The target is a DUF424 family protein from Archaea, possibly a single domain of it. The binder is a nanobody of 119 residues.

Target sequence: MVIVGDDMVAKVRVNMFPCENKTEIEVVSNSDGDFIITVVSSCAKAKKFIEGLNPLSLTDLSNKSESKIFKKFIESDMSANCLVLSGVLTAGWVEAGMIARSMAKKGVPLSIEFIE

Starting nanobody: QVQLQESGGGLVQAGGSLRLSCAASGSISSFNFIGWYRQAPGKLRELVAAILGYGRIYYADSVKGRFTISRDNAKNTVYLQMNSLKAEDTAVYYCNALLSNDDVFADYWGQGTQVTVSS

Predicted starting complex, target first:
Amino acid sequence: MVIVGDDMVAKVRVNMFPCENKTEIEVVSNSDGDFIITVVSSCAKAKKFIEGLNPLSLTDLSNKSESKIFKKFIESDMSANCLVLSGVLTAGWVEAGMIARSMAKKGVPLSIEFIE
Amino acid sequence: QVQLQESGGGLVQAGGSLRLSCAASGSISSFNFIGWYRQAPGKLRELVAAILGYGRIYYADSVKGRFTISRDNAKNTVYLQMNSLKAEDTAVYYCNALLSNDDVFADYWGQGTQVTVSS
């Protein structure tokens, strides 16, 4: 299987105003069929959360109760409402083919908005 | 709107086999994920087997070597062949599918089919 990320379609930016930190997460498949996260972040908590997660399996992306992503988030210092968890899952779902690459290429944000 | 209909559940002796079917009202070749979850009484729903985008296949460790997922695109049906059944396989089995394209992300579930494995 030769699906190597090109054009950065399995990469997300996490924006959570008024948090001043910037986090970019990319997920790519390796030759073993596992998923590898890379992160660029100004947030030490986000970097620590992602450190040691690799490699991810399909179980980690698809089965909440057995996912080491969810287990590590629960054990972490991350705020419970931090969107980095969703960022990892979303980038992973694009790479796994669970979210269409054409949808990801549109660049439409997934968002939470304060409203009146 | 896509509809998913499971069939093939029932009562079976330990060591026996069953084949579950999930018939879709639309083309299954368009799904980014189609697979089977199960839920035993008092437990969380767990993913058992799936066919993902690019043809990747997943099995939970508890079923590897015993269960086989497959699809027939002409019949718009996904199958779960369950061999060497154990009492701990007793659960309601649900078919689940994800459709994602330029404008749509949708998550479809069947109603479930009961599998009961007796000793």

The site spans two mostly helical stretches of the target, L58 to E66 and W93 to K106, plus neighbouring strands. Numbering runs sequentially along each chain, not by an antibody scheme. All structures and effects on binding here are computed rather than measured. Each variant is compared with the parent, the best design so far.

## Positions 53, 54 and 56

What do G53S, Y54R and R56F do together in CDR2? They are predicted to be damaging. In the parent, Y54 hydrogen-bonds to target R101, R56 rests against target F35 and L58, and G53 only grazes the site. The variant has no reliable pose, so the cause is unclear.

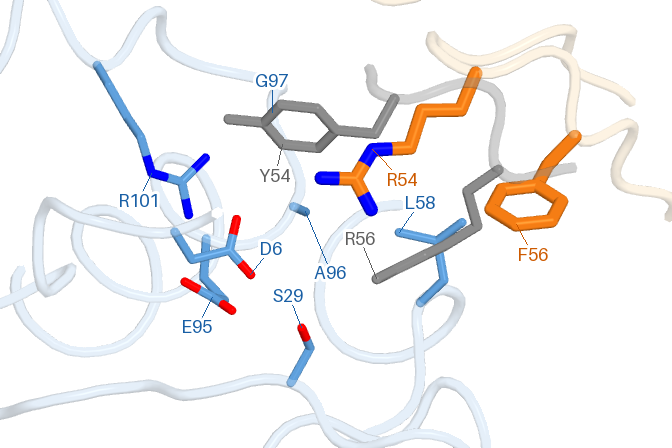
Y54R and R56F near target L58, G97 and R101, with old side chains gray, new ones orange and target residues blue. Dashes in these pictures mark polar contacts in a single prediction; only those that persist from model to model count as bonds in the text.

## Smaller CDR2 side chains

How do Y54L, R56N and Y58T fare? The variant ranks worse. The parent's Y58 lies against target L58 and hydrogen-bonds to target T59. Shrinking three contact residues may remove too much surface, but the variant cannot be placed with confidence.

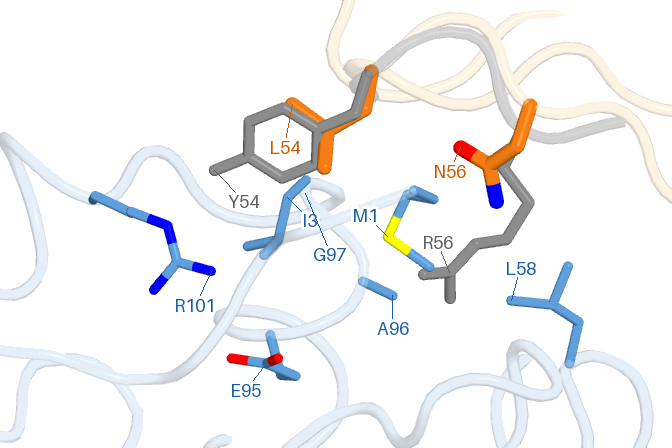
Y54L and R56N, laid onto the parent's pose, near target L58, G97 and R101.

## Aromatics in CDR3

What about N101F with V104W? The pair is predicted to impair binding. Both original residues only brush the target around M103, and no dependable pose shows where the rings would go.

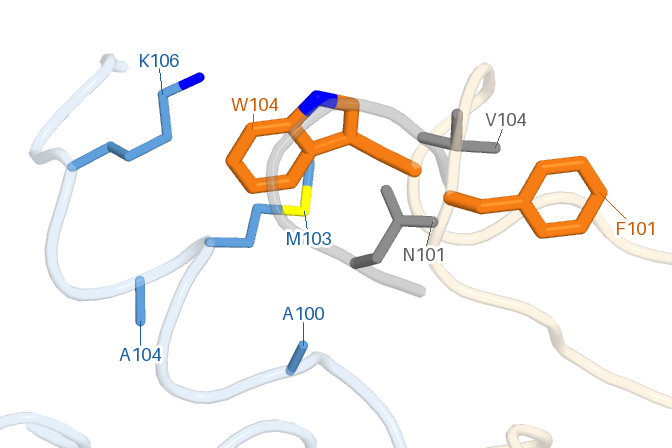
N101F and V104W, laid onto the parent's pose, near target A100, M103 and K106.

## Conservative CDR3 swaps

Do L98I and D102E matter? Yes, predicted affinity increases, and this variant becomes the parent. I98, like the leucine, nestles against hydrophobic target W93 and M98. D102 hydrogen-bonded to target S102, whereas E102 packs against it and bonds through its backbone, keeping the link to target K106. This comparison cannot separate the two swaps.

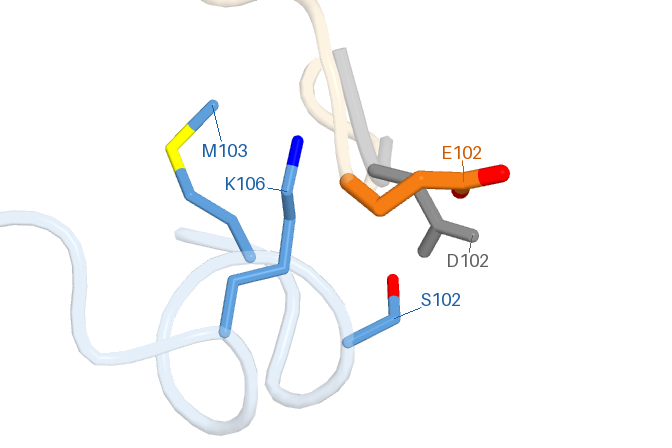
D102E beside target S102, M103 and K106.

## Positions 33 and 58

What happens when F33L and Y58T remove two rings? The variant ranks worse. L33 in CDR1 still meets target M98, and T58 still meets target L58, but the hydrogen bond to target T59 disappears. Threonine is probably too short to reach.

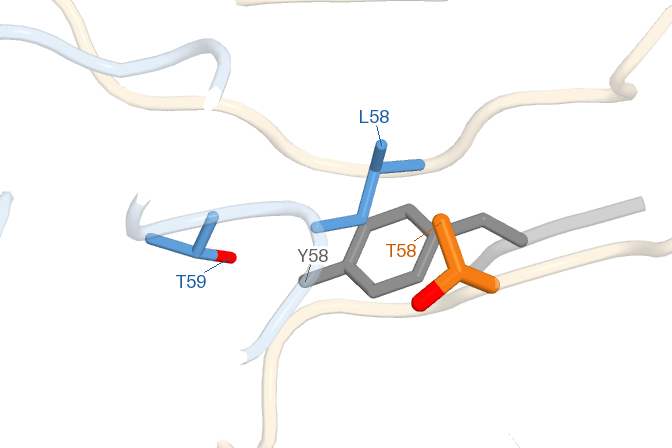
Y58T beside target L58 and T59.

## Positions 58 and 103

How does Y58Q fare with D103E in CDR3? Predicted affinity decreases. Q58 hardly reaches target L58 and lacks the bond to target T59. E103 keeps the negative charge but loses the salt bridge to target K106. Either loss could be responsible.

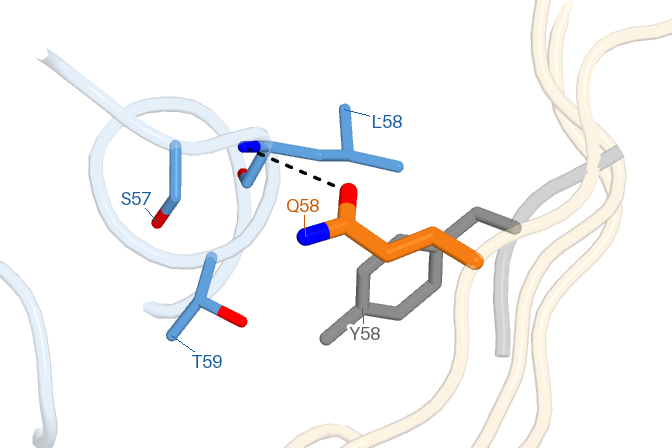
Y58Q beside target S57, L58 and T59.

## Arginine at 54

What does Y54R do alone? It is predicted to be advantageous and is carried forward. In this parent Y54 has no lasting target contact, and R54 merely grazes target D6. The gains lie in the framework, where Y37 meets target N63, and E46 and L47 engage target E66. Local contacts do not explain the result.

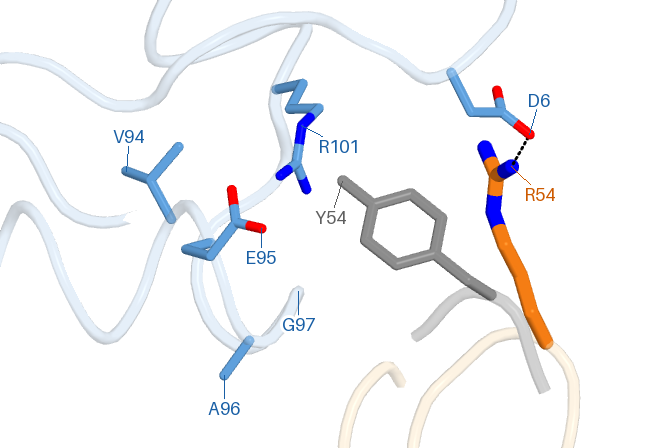
Y54R near target D6, E95 and R101.

## Phenylalanine at 56

And R56F alone? It is predicted to impair binding. R56 packs against target G33 and hydrogen-bonds to its backbone. Phenylalanine cannot donate that bond, and in this setting finds little packing to replace it. Framework contacts with target E66 also go.

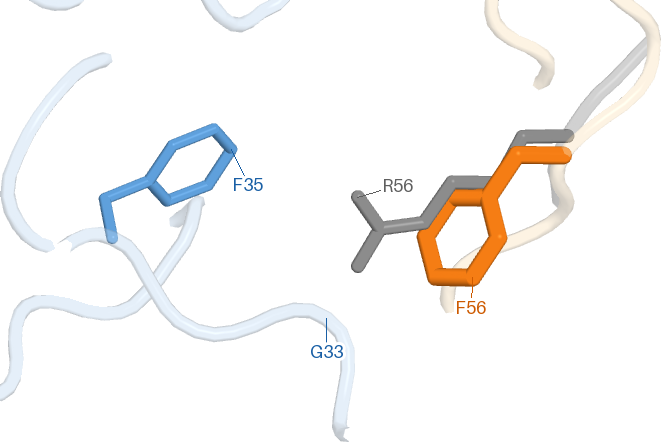
R56F beside target G33 and F35.

## Threonine at 52

How does L52T fare in CDR2? It ranks worse. Both residues sit against target L58, but framework contacts with target N63 and E66 are lost, suggesting that the smaller side chain changes how the nanobody is seated.

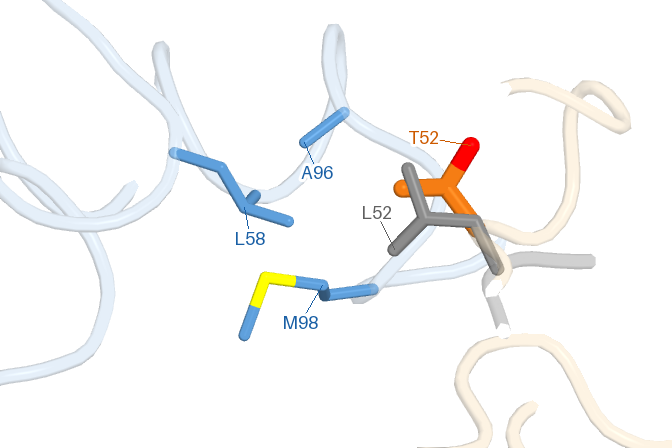
L52T near target L58, A96 and M98.

## Serine at 52

What does L52S do? Predicted affinity decreases sharply. Serine loses the leucine's contact with target L58 and only skims target A96. Binder R56 gains contacts, but binder Y37 lets go of target S62 and N63. Position 52 seems to need some nonpolar bulk.

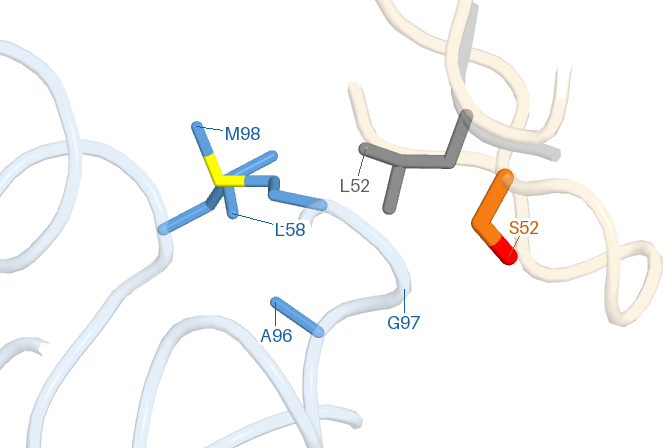
L52S near target L58, A96 and M98.

## Swaps in all three CDRs

What follows from N32K, L52I and D107Q? The combination is predicted to be damaging. K32 lies against target M98 and A100 but gives up the asparagine's hydrogen bond to the backbone of target G97. I52 retains target L58, while Q107 loses a faint touch on target W93. Several framework contacts vanish, and no single swap can be blamed.

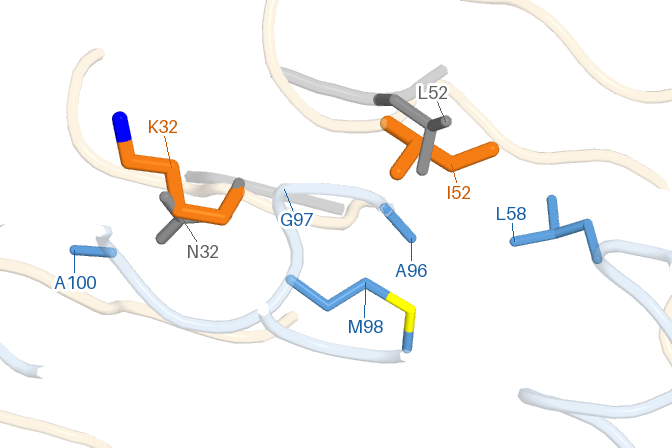
L52I and N32K near target L58, G97, M98 and A100.

## Arginine at 58

Can Y58R stand in for the tyrosine? The variant ranks worse. R58 still contacts target L58 and bonds to the backbone of target G33, but no longer to target T59. The flat aromatic ring probably suits this patch better than a flexible, charged chain.

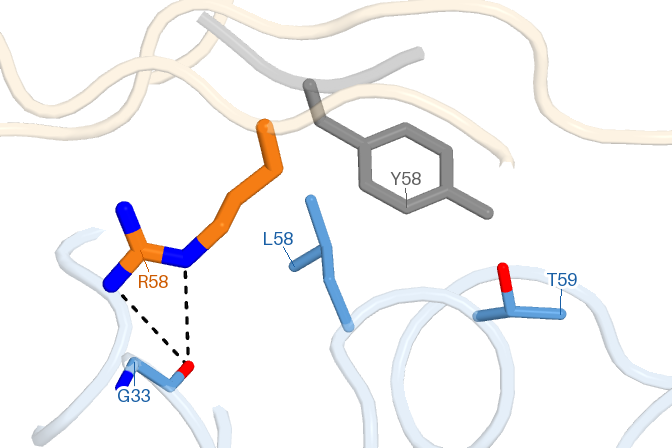
Y58R near target G33, L58 and T59.

## Amides at 33 and 104

What about F33N with V104Q? They are predicted to impair binding severely. N33 remains against target M98, and Q104, like the valine, scarcely meets target M103. Framework links to target S62, N63 and S65 are lost. A polar amide against methionine is a plausible cause, though it is not tested alone.

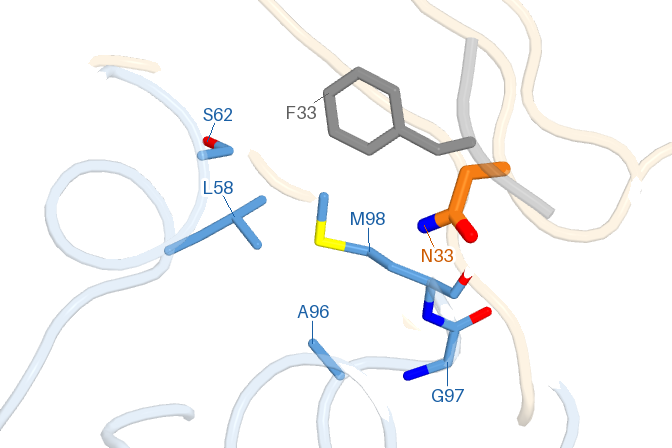
F33N near target L58, S62 and M98.

## Positions 54, 101 and 107

How do R54N, N101S and D107G fare? Predicted affinity decreases. N54 and G107 lose marginal contacts with target D6 and W93 respectively, while S101 skims the same target residues as the asparagine. Such small contact changes leave the outcome unexplained.

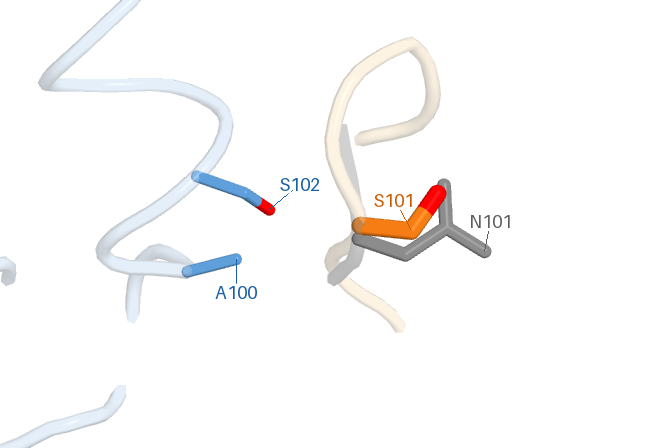
N101S near target A100 and S102.

## Leucine at 98

What if I98L restores the original residue? It ranks worse. Both isomers pack against target W93 and M98, but leucine costs framework contacts with target N63 and E66. This isolates a preference for isoleucine, whose branching near the backbone may steady CDR3.

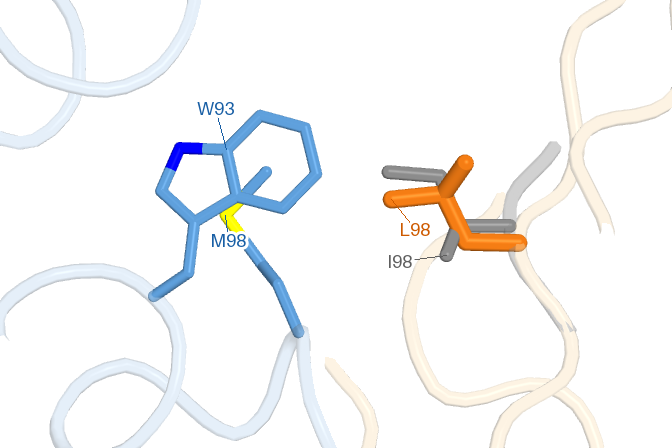
I98L beside target W93 and M98.

## Positions 53 and 104

What do G53S and V104Y do? The pair is predicted to improve binding, giving a new parent. S53 lightly touches target A96 and G97, where glycine had no steady contact, and Y104 grazes target M103 as valine did. The contacts reveal little about why, or which swap matters.

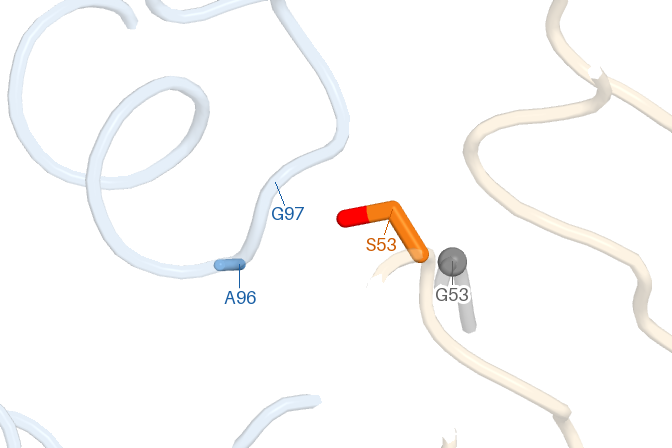
G53S beside target A96 and G97.

## Positions 52, 56 and 107

How do L52T, R56F and D107E behave together? The variant ranks better and is kept. T52 holds target L58 and adds a hydrogen bond to the backbone of target A96. F56 trades the arginine's bond to target G33 for packing across target S29, G33, F35 and A96. Binder S53 gains a bond to the backbone of target G97, while binder Y58 loses its bond to target T59. Neither residue at 107 contacts the target steadily.

L52T and R56F each ranked worse alone in an earlier parent. The smaller threonine may let the ring settle, though S53, Y104 or E107 could also contribute.

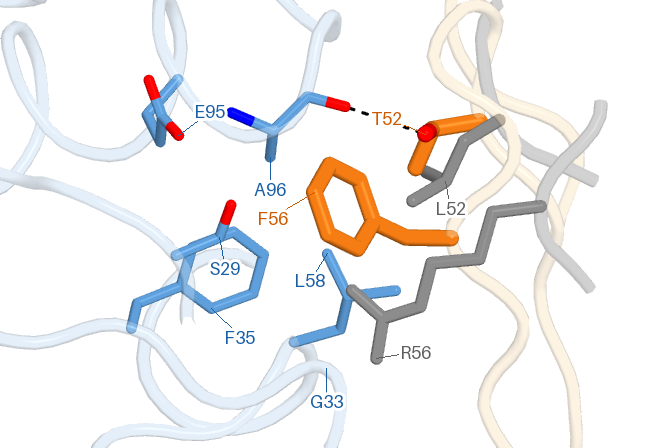
R56F and L52T near target S29, G33, F35, L58 and A96.

## What this target wants

The best design carries L52T, G53S, Y54R, R56F, L98I, D102E, V104Y and D107E. It ranks far better than the start, with a confidently predicted interface.

Its sequence: QVQLQESGGGLVQAGGSLRLSCAASGSISSFNFIGWYRQAPGKLRELVAAITSRGFIYYADSVKGRFTISRDNAKNTVYLQMNSLKAEDTAVYYCNAILSNEDYFAEYWGQGTQVTVSS

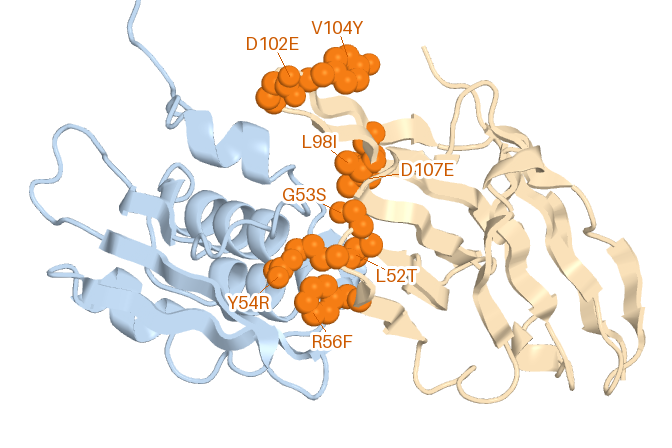
The whole final complex, with the target pale blue, the binder pale orange and side chains that differ from the start as orange spheres.

The predictions favor a hydrophobic centre, with binder F33, I98 and F105 covering target M98 and W93, and binder Y58 over target L58 and T59. Around it, they favor small polar side chains that bond to the target's backbone: N32 and S53 to G97, T52 to A96, and S100 to A100.

At the edges, they favor complementary charges, with binder R54 forming a salt bridge to target E95 in the best design, and binder D103 to target K106. Framework Y37 and L44 to L47 hold target S62 to E66, and many lower-ranked variants lose part of that grip.

The predictions argue against serine at binder position 52, leucine at 98 and replacing Y58. Losing the ring at 33 or adding rings at both 101 and 104 also looks unfavorable, though these come only from combined swaps. T52 and F56 are favored only in combination. G53S, Y54R and R56F together ranked worse in the starting nanobody, yet all three appear in the best design, so each swap needs judging alongside its neighbours.